Client: The target is an ANTAR domain-containing protein from Streptomyces.

Target sequence: MIGRDEQTADRLTALQEEVGQLRQALVSHALIDQAIGVVITVGRLSPDQGWDALKHMSQHTNVKLREVARCLVEWPARGRVPEAIRRALPAAVEYARARTHADGREDAGEVRCGRPV

Starting binder: SPRLLRQLRRHLRAVLRAHPRATDFQIMLEAMRRLYPEAPEPITSDQAIDLMDDGFRILREMKAEARRAAGQ

Modelled complex:
Amino acid sequence: MIGRDEQTADRLTALQEEVGQLRQALVSHALIDQAIGVVITVGRLSPDQGWDALKHMSQHTNVKLREVARCLVEWPARGRVPEAIRRALPAAVEYARARTHADGREDAGEVRCGRPV
Amino acid sequence: SPRLLRQLRRHLRAVLRAHPRATDFQIMLEAMRRLYPEAPEPITSDQAIDLMDDGFRILREMKAEARRAAGQ
């Protein structure tokens, strides 16, 4: 009886930890996706360009990607973005565009995925 | 630009009315999407950031006004 109760309690703890880890992963994914949406809107970028720009911001501010994303997503509630993040946005937009240009792709991007989204 | 900001205000109100449960973020991003084609010249990233700053303030005021009009 005692062994069965202890085994059940151990499994409950392990499941609770797994649920917590899964929830954290979902929150992180949603946060990053929302931040990409912000960058796309600011720079009128494609989704791939938005991701590239977000990574560029993290690299050039020396702020972790999740924290950059949080700053962008919290913009409405805080009424502002931290100055370093704000300054990084235009440069990151230009970087993301330049990567597309440097890869030899011209502005033909209104194929099937570049239509009025 | 006072004109762009007025146009943004109009779009924010329309999106909020149509989607009252949408987050401030969802409302702003849709309003900006509607604004871009109306601009006589391309909106720069710096201008977009400034518009979104003002727009989030405006949206908060709109939601506060709506609560007061509802008798709360």

Consultant: All structures and binding effects here are computed, not measured.

Client: In the first round, is the binder with S45Q, A48K and F56Y an improvement over the starting design?

Consultant: No, it's a large predicted step backward. The original S45 rests against the target's P90, A48 against its V42, and F56 against its W75 and P76. The variant has no reliable bound pose, so no single mutation can be blamed.

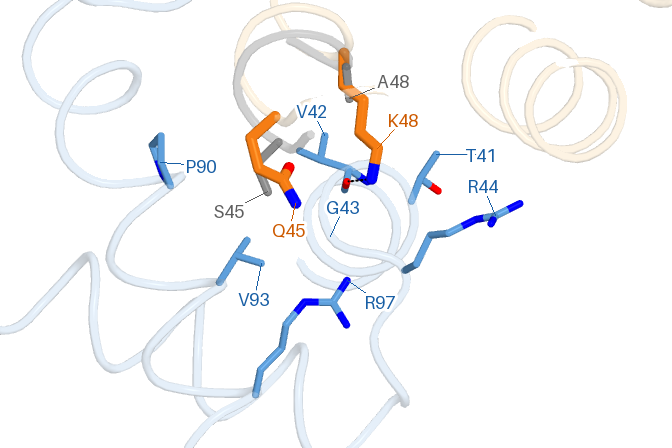
S45Q and A48K near the target's V42 and P90, with old side chains gray, new ones orange and target residues blue. Only one of the repeated predictions is pictured each time, with dashes for its possible hydrogen bonds; the description keeps to bonds found in a majority of the models.

Client: Should Y36R with S45V and D46E be considered a downgrade?

Consultant: No, essentially a lateral move in the predictions. R36 keeps tyrosine's hydrogen bonds to the target backbone at T41 and V42, and E46 still meets the target's P90. V45 extends from P90 to the target's L89 and V93, but the binder's I49 loses touch with V42 and P90. The starting design stays.

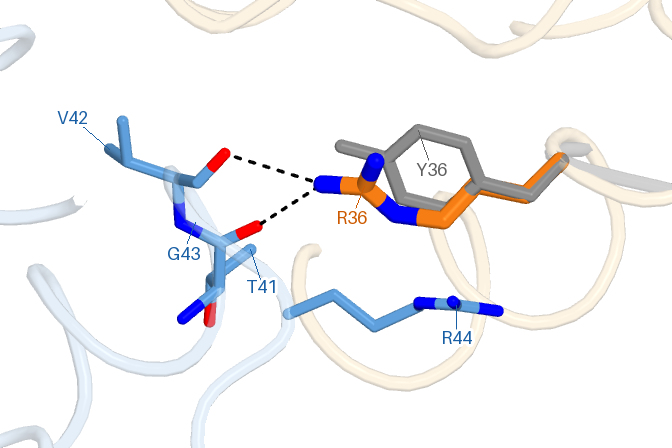
Y36R beside the target's T41, V42 and R44, with the old binder laid onto the new pose.

Client: Does Y36R alone reduce affinity?

Consultant: No, predicted affinity seems steady, and the mutation isn't kept. Arginine gives up tyrosine's packing on the target's T41 but retains both backbone hydrogen bonds and the contact with R44. Both side chains are long hydrogen-bond donors, which may make them interchangeable here.

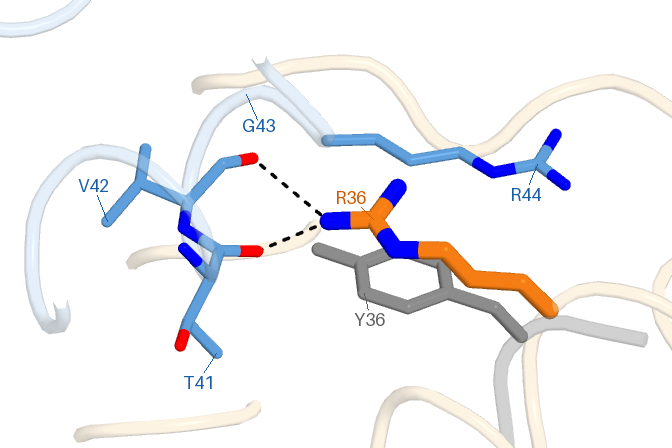
Y36R with the target's T41 through R44.

Client: Is I49E an improvement?

Consultant: No, it's computed to be far worse, with no dependable pose. The binder's I49, on its third helix, nestles among the target's V42, W75, R86, L89 and P90. Burying a charge in that mostly hydrophobic pocket is probably costly, even with R86 nearby.

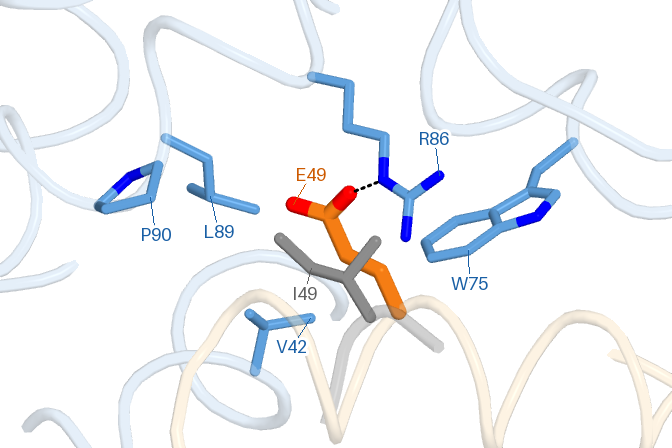
I49E among the target's V42, W75, R86, L89 and P90.

Client: Would F56L count as a downgrade?

Consultant: Yes, a large predicted downgrade. Leucine touches the target's W75 and P76 just as phenylalanine does, so the contacts don't explain it. A broad aromatic face may suit those two rings better than a branched side chain.

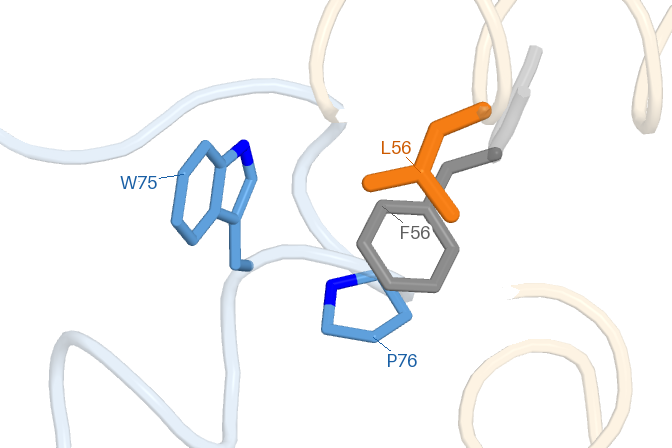
F56L against the target's W75 and P76.

Client: Do L29F, I49V and F56D together weaken binding?

Consultant: Yes, predicted affinity falls sharply, and no convincing pose emerges. The original L29 lies against the target's G37 and T41. The variant enlarges that residue, shortens the one in the pocket and replaces F56's ring with a charge; any of these could be responsible.

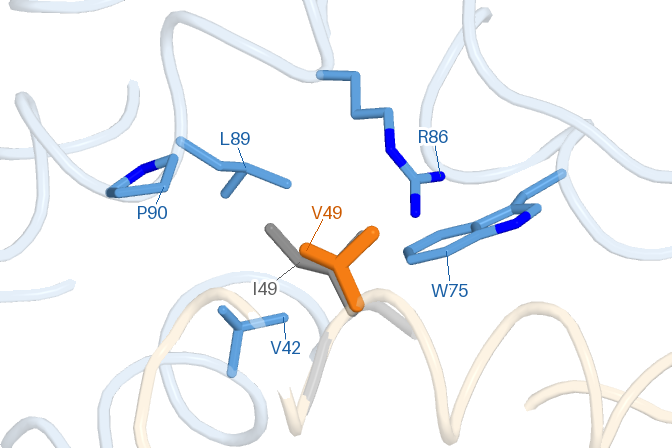
I49V near the target's V42, W75 and L89, with the variant laid onto the earlier design's pose.

Client: Does Y36E improve on the best design so far?

Consultant: No, it's a big step backward in the model. Glutamate gains a salt bridge to the target's R44 but loses the hydrogen bonds to T41 and V42, and the binder's R60 loses its bond to the target's P76. Unlike tyrosine or arginine, a charged glutamate cannot donate to backbone carbonyls, which seems to matter more than pairing charges.

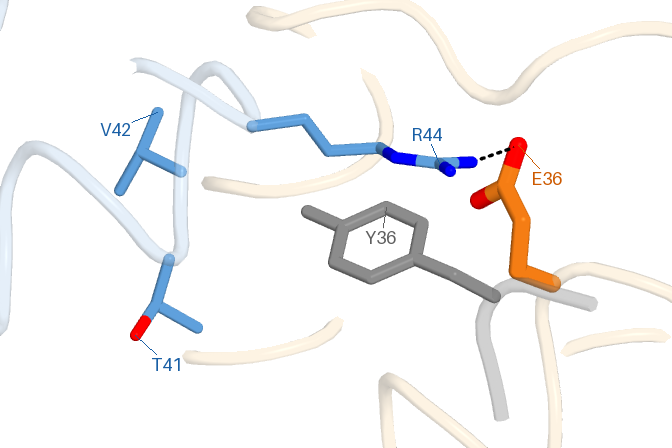
Y36E beside the target's T41, V42 and R44.

Client: Is D46E alone a downgrade?

Consultant: No, it's predicted to be on par, so D46 stays. Either acid rests against the target's P90, and the extra length finds no new partner.

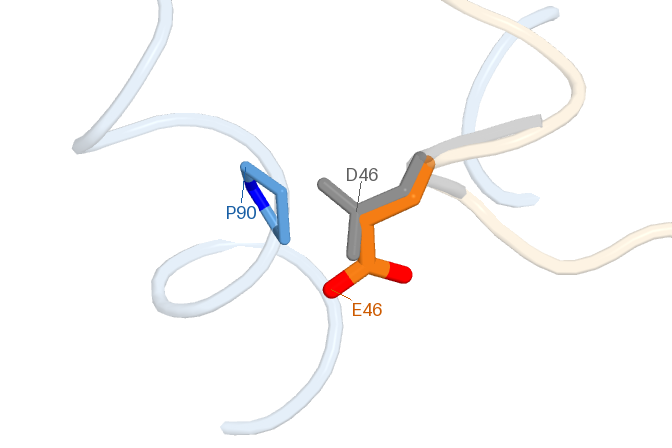
D46E next to the target's P90.

Client: Does I49W reduce affinity?

Consultant: Yes, predicted affinity seems to decrease. Tryptophan reaches the target's L72 and V81 but loses P90. The binder also loses S45's contact with P90 and Y36's hydrogen bond to the target's V42. The bulky ring may disturb the surrounding fit.

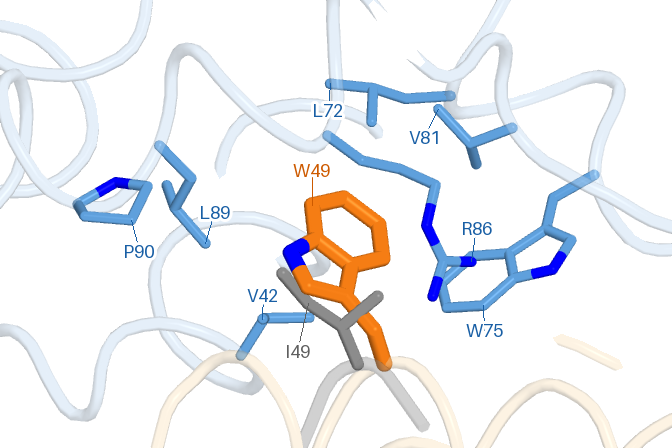
I49W among the target's V42, L72, W75, V81 and L89.

Client: Is the variant with L29K, R33K and M52V an improvement?

Consultant: No, it's predicted to be much worse, without a trustworthy pose. The binder's R33 has no stable partner to lose, while L29 covers the target's G37 and T41, and M52 meets its W75. Charging one hydrophobic contact and shortening another could both hurt, but this round can't separate them.

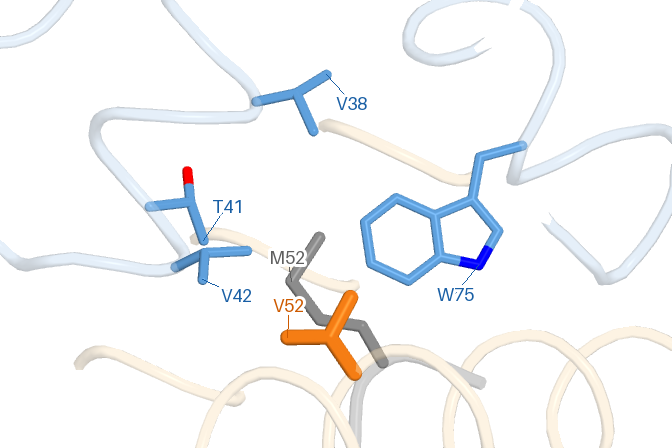
M52V near the target's V38, T41, V42 and W75.

Client: Should I consider M32F, S45Y and F56Q a downgrade?

Consultant: Yes, a large one by prediction. F32 keeps methionine's contact with the target's T41, and Y45 adds packing on its V93 and a hydrogen bond to its R97. But Q56 leaves the target's W75 and P76 for A77 through G79, and the binder's I49 loses V42. Losing the F56 ring is a plausible cause, given F56L, though it isn't isolated here.

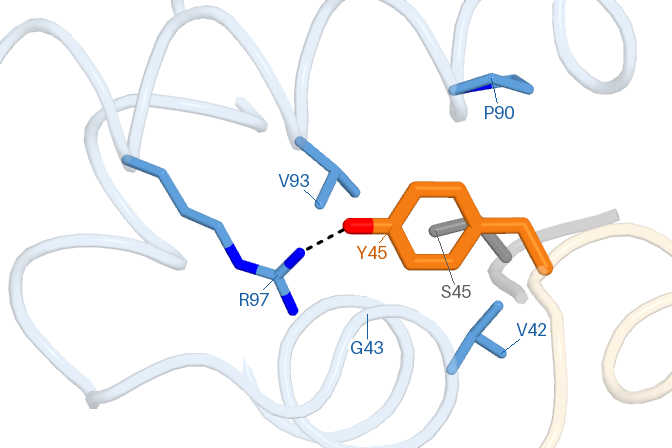
S45Y near the target's P90, V93 and R97.

Client: Does F25Q reduce affinity?

Consultant: No, predicted affinity seems to increase, making this the best design so far. Phenylalanine, on the binder's second helix, leans on the target's Q34 and V38. Glutamine keeps V38 and hydrogen-bonds to the backbone of Q34. That bond may help, or a slimmer side chain may simply fit better.

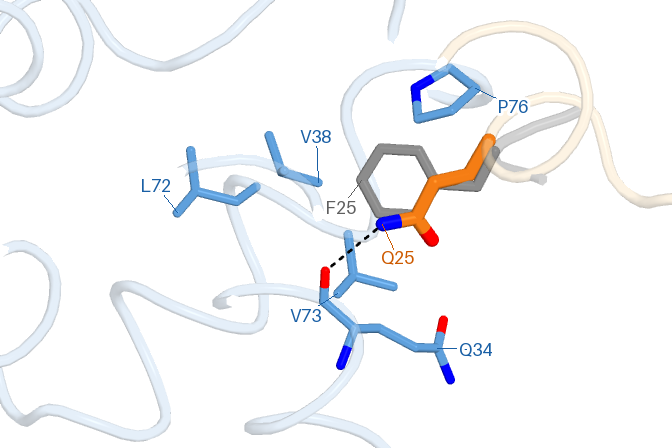
F25Q near the target's Q34, V38 and V73.

Client: With Q25 in place, is Y36R an improvement?

Consultant: Yes, a predicted improvement, and it is carried forward. R36 again keeps the bonds to the target's T41 and V42. This time the binder's Q25 moves its hydrogen bond from the target's Q34 to V73 and touches P76, while the binder's M52 gains T41. Since Y36R is neutral in the starting design, its benefit appears to depend on the residue at 25.

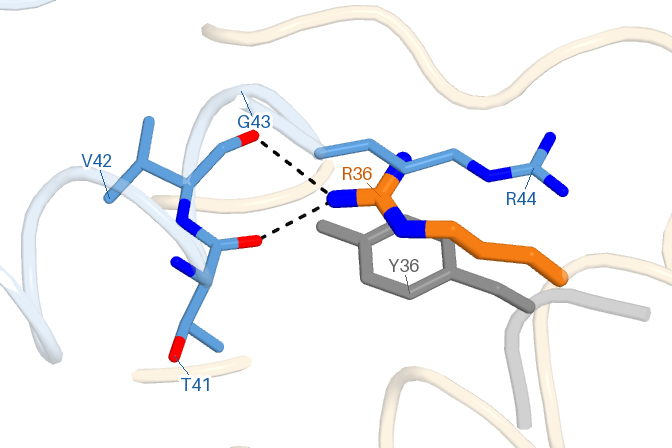
Y36R alongside the target's T41, V42, G43 and R44.

Client: Are D46V, I49W and R60E together a downgrade?

Consultant: Yes, a steep computed downgrade, with no reliable pose. D46 only grazes the target's P90, but I49 fills the pocket and R60 donates a hydrogen bond to the target's P76 backbone. I49W is unfavorable alone, and glutamate can't replace that donor, so both may contribute.

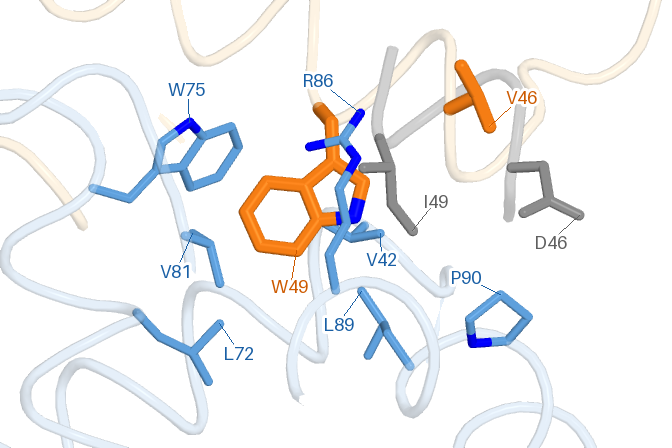
I49W and D46V near the target's W75, R86, L89 and P90.

Client: Do D46L, M52S and D53F lower affinity?

Consultant: Yes, predicted affinity drops greatly. L46 meets the target's P90 and E94, but S52 loses methionine's contact with T41. F53 lies against the target's W75, R86 and L89, giving up aspartate's hydrogen bond to W75 and salt bridge to R86. The binder shifts, and its R36 loses the bond to T41 and sits near the target's like-charged R44. The added hydrophobic contacts apparently can't compensate.

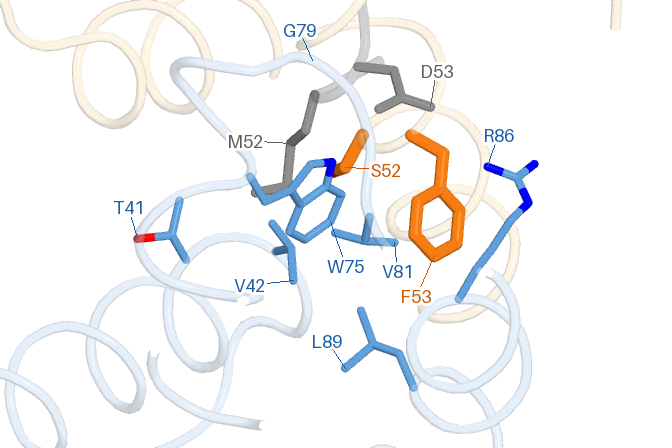
D53F and M52S around the target's V42, W75 and R86.

Client: Is Q25I with L29A and D53T an improvement?

Consultant: Yes, the model favors it, and it becomes the best design so far. I25 trades glutamine's hydrogen bond and its contact with the target's P76 for hydrophobic packing on V38 and V73. A29 only brushes the target's T41. T53 gives up the R86 salt bridge and the packing on W75, yet keeps the hydrogen bond to W75. The credit belongs to the three together.

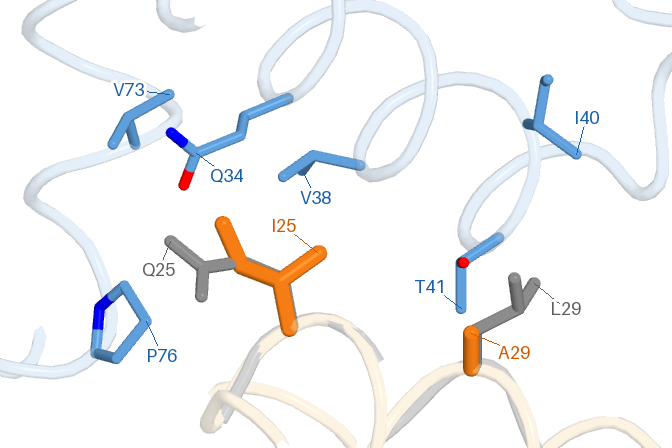
Q25I and L29A near the target's V38, T41 and V73.

Client: On that design, is F56L a downgrade?

Consultant: Yes, again a large predicted downgrade. Leucine still touches the target's W75 and P76, and the binder's A29 even settles against T41, so the contacts give no explanation. The repeat suggests that phenylalanine's size or flatness matters.

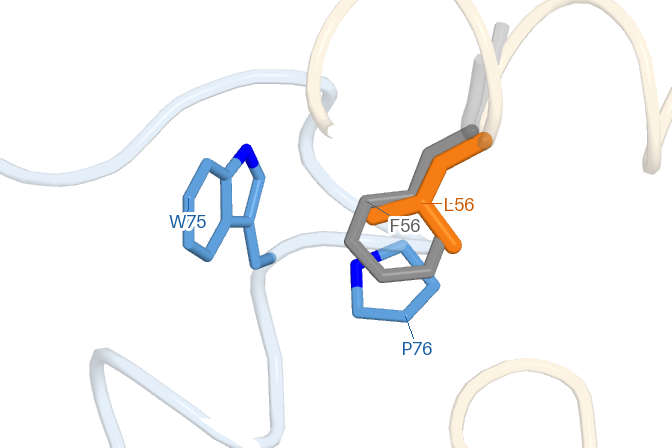
F56L beside the target's W75 and P76.

Client: Which design is best overall?

Consultant: The one carrying F25I, L29A, Y36R and D53T relative to the start. It is predicted to bind far better, with a confidently modelled interface.

Final binder: SPRLLRQLRRHLRAVLRAHPRATDIQIMAEAMRRLRPEAPEPITSDQAIDLMTDGFRILREMKAEARRAAGQ

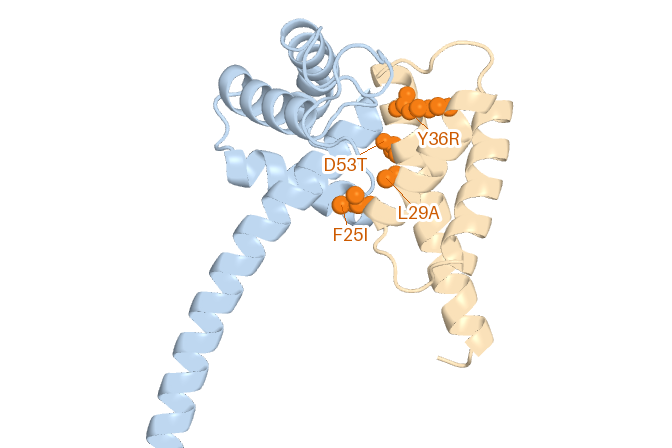
The whole final complex, with the target pale blue, the binder pale orange and side chains that differ from the start as orange spheres.

Client: What does this target want from a binder?

Consultant: The predictions favor two hydrophobic anchors: isoleucine at binder position 49, in the pocket formed by the target's V42, W75, R86, L89 and P90, and phenylalanine at 56, against its W75 and P76. At 36 they favor a long donor, arginine in the best design, for the target backbone at T41 and V42. At 25, near the target's V38, they favor something smaller than phenylalanine: glutamine, or isoleucine together with A29 and T53.

The best design also keeps the binder's M32 and M52 against the target's T41, hydrogen bonds from T53 and R60 to the target's W75 and P76, and acids at 46 and 50 paired with its R86, though none is shown individually to be essential.

The predictions argue against glutamate at 36 or 49, tryptophan at 49 and leucine at 56, and against accepting new contacts at the expense of the anchors or the backbone hydrogen bonds at 36.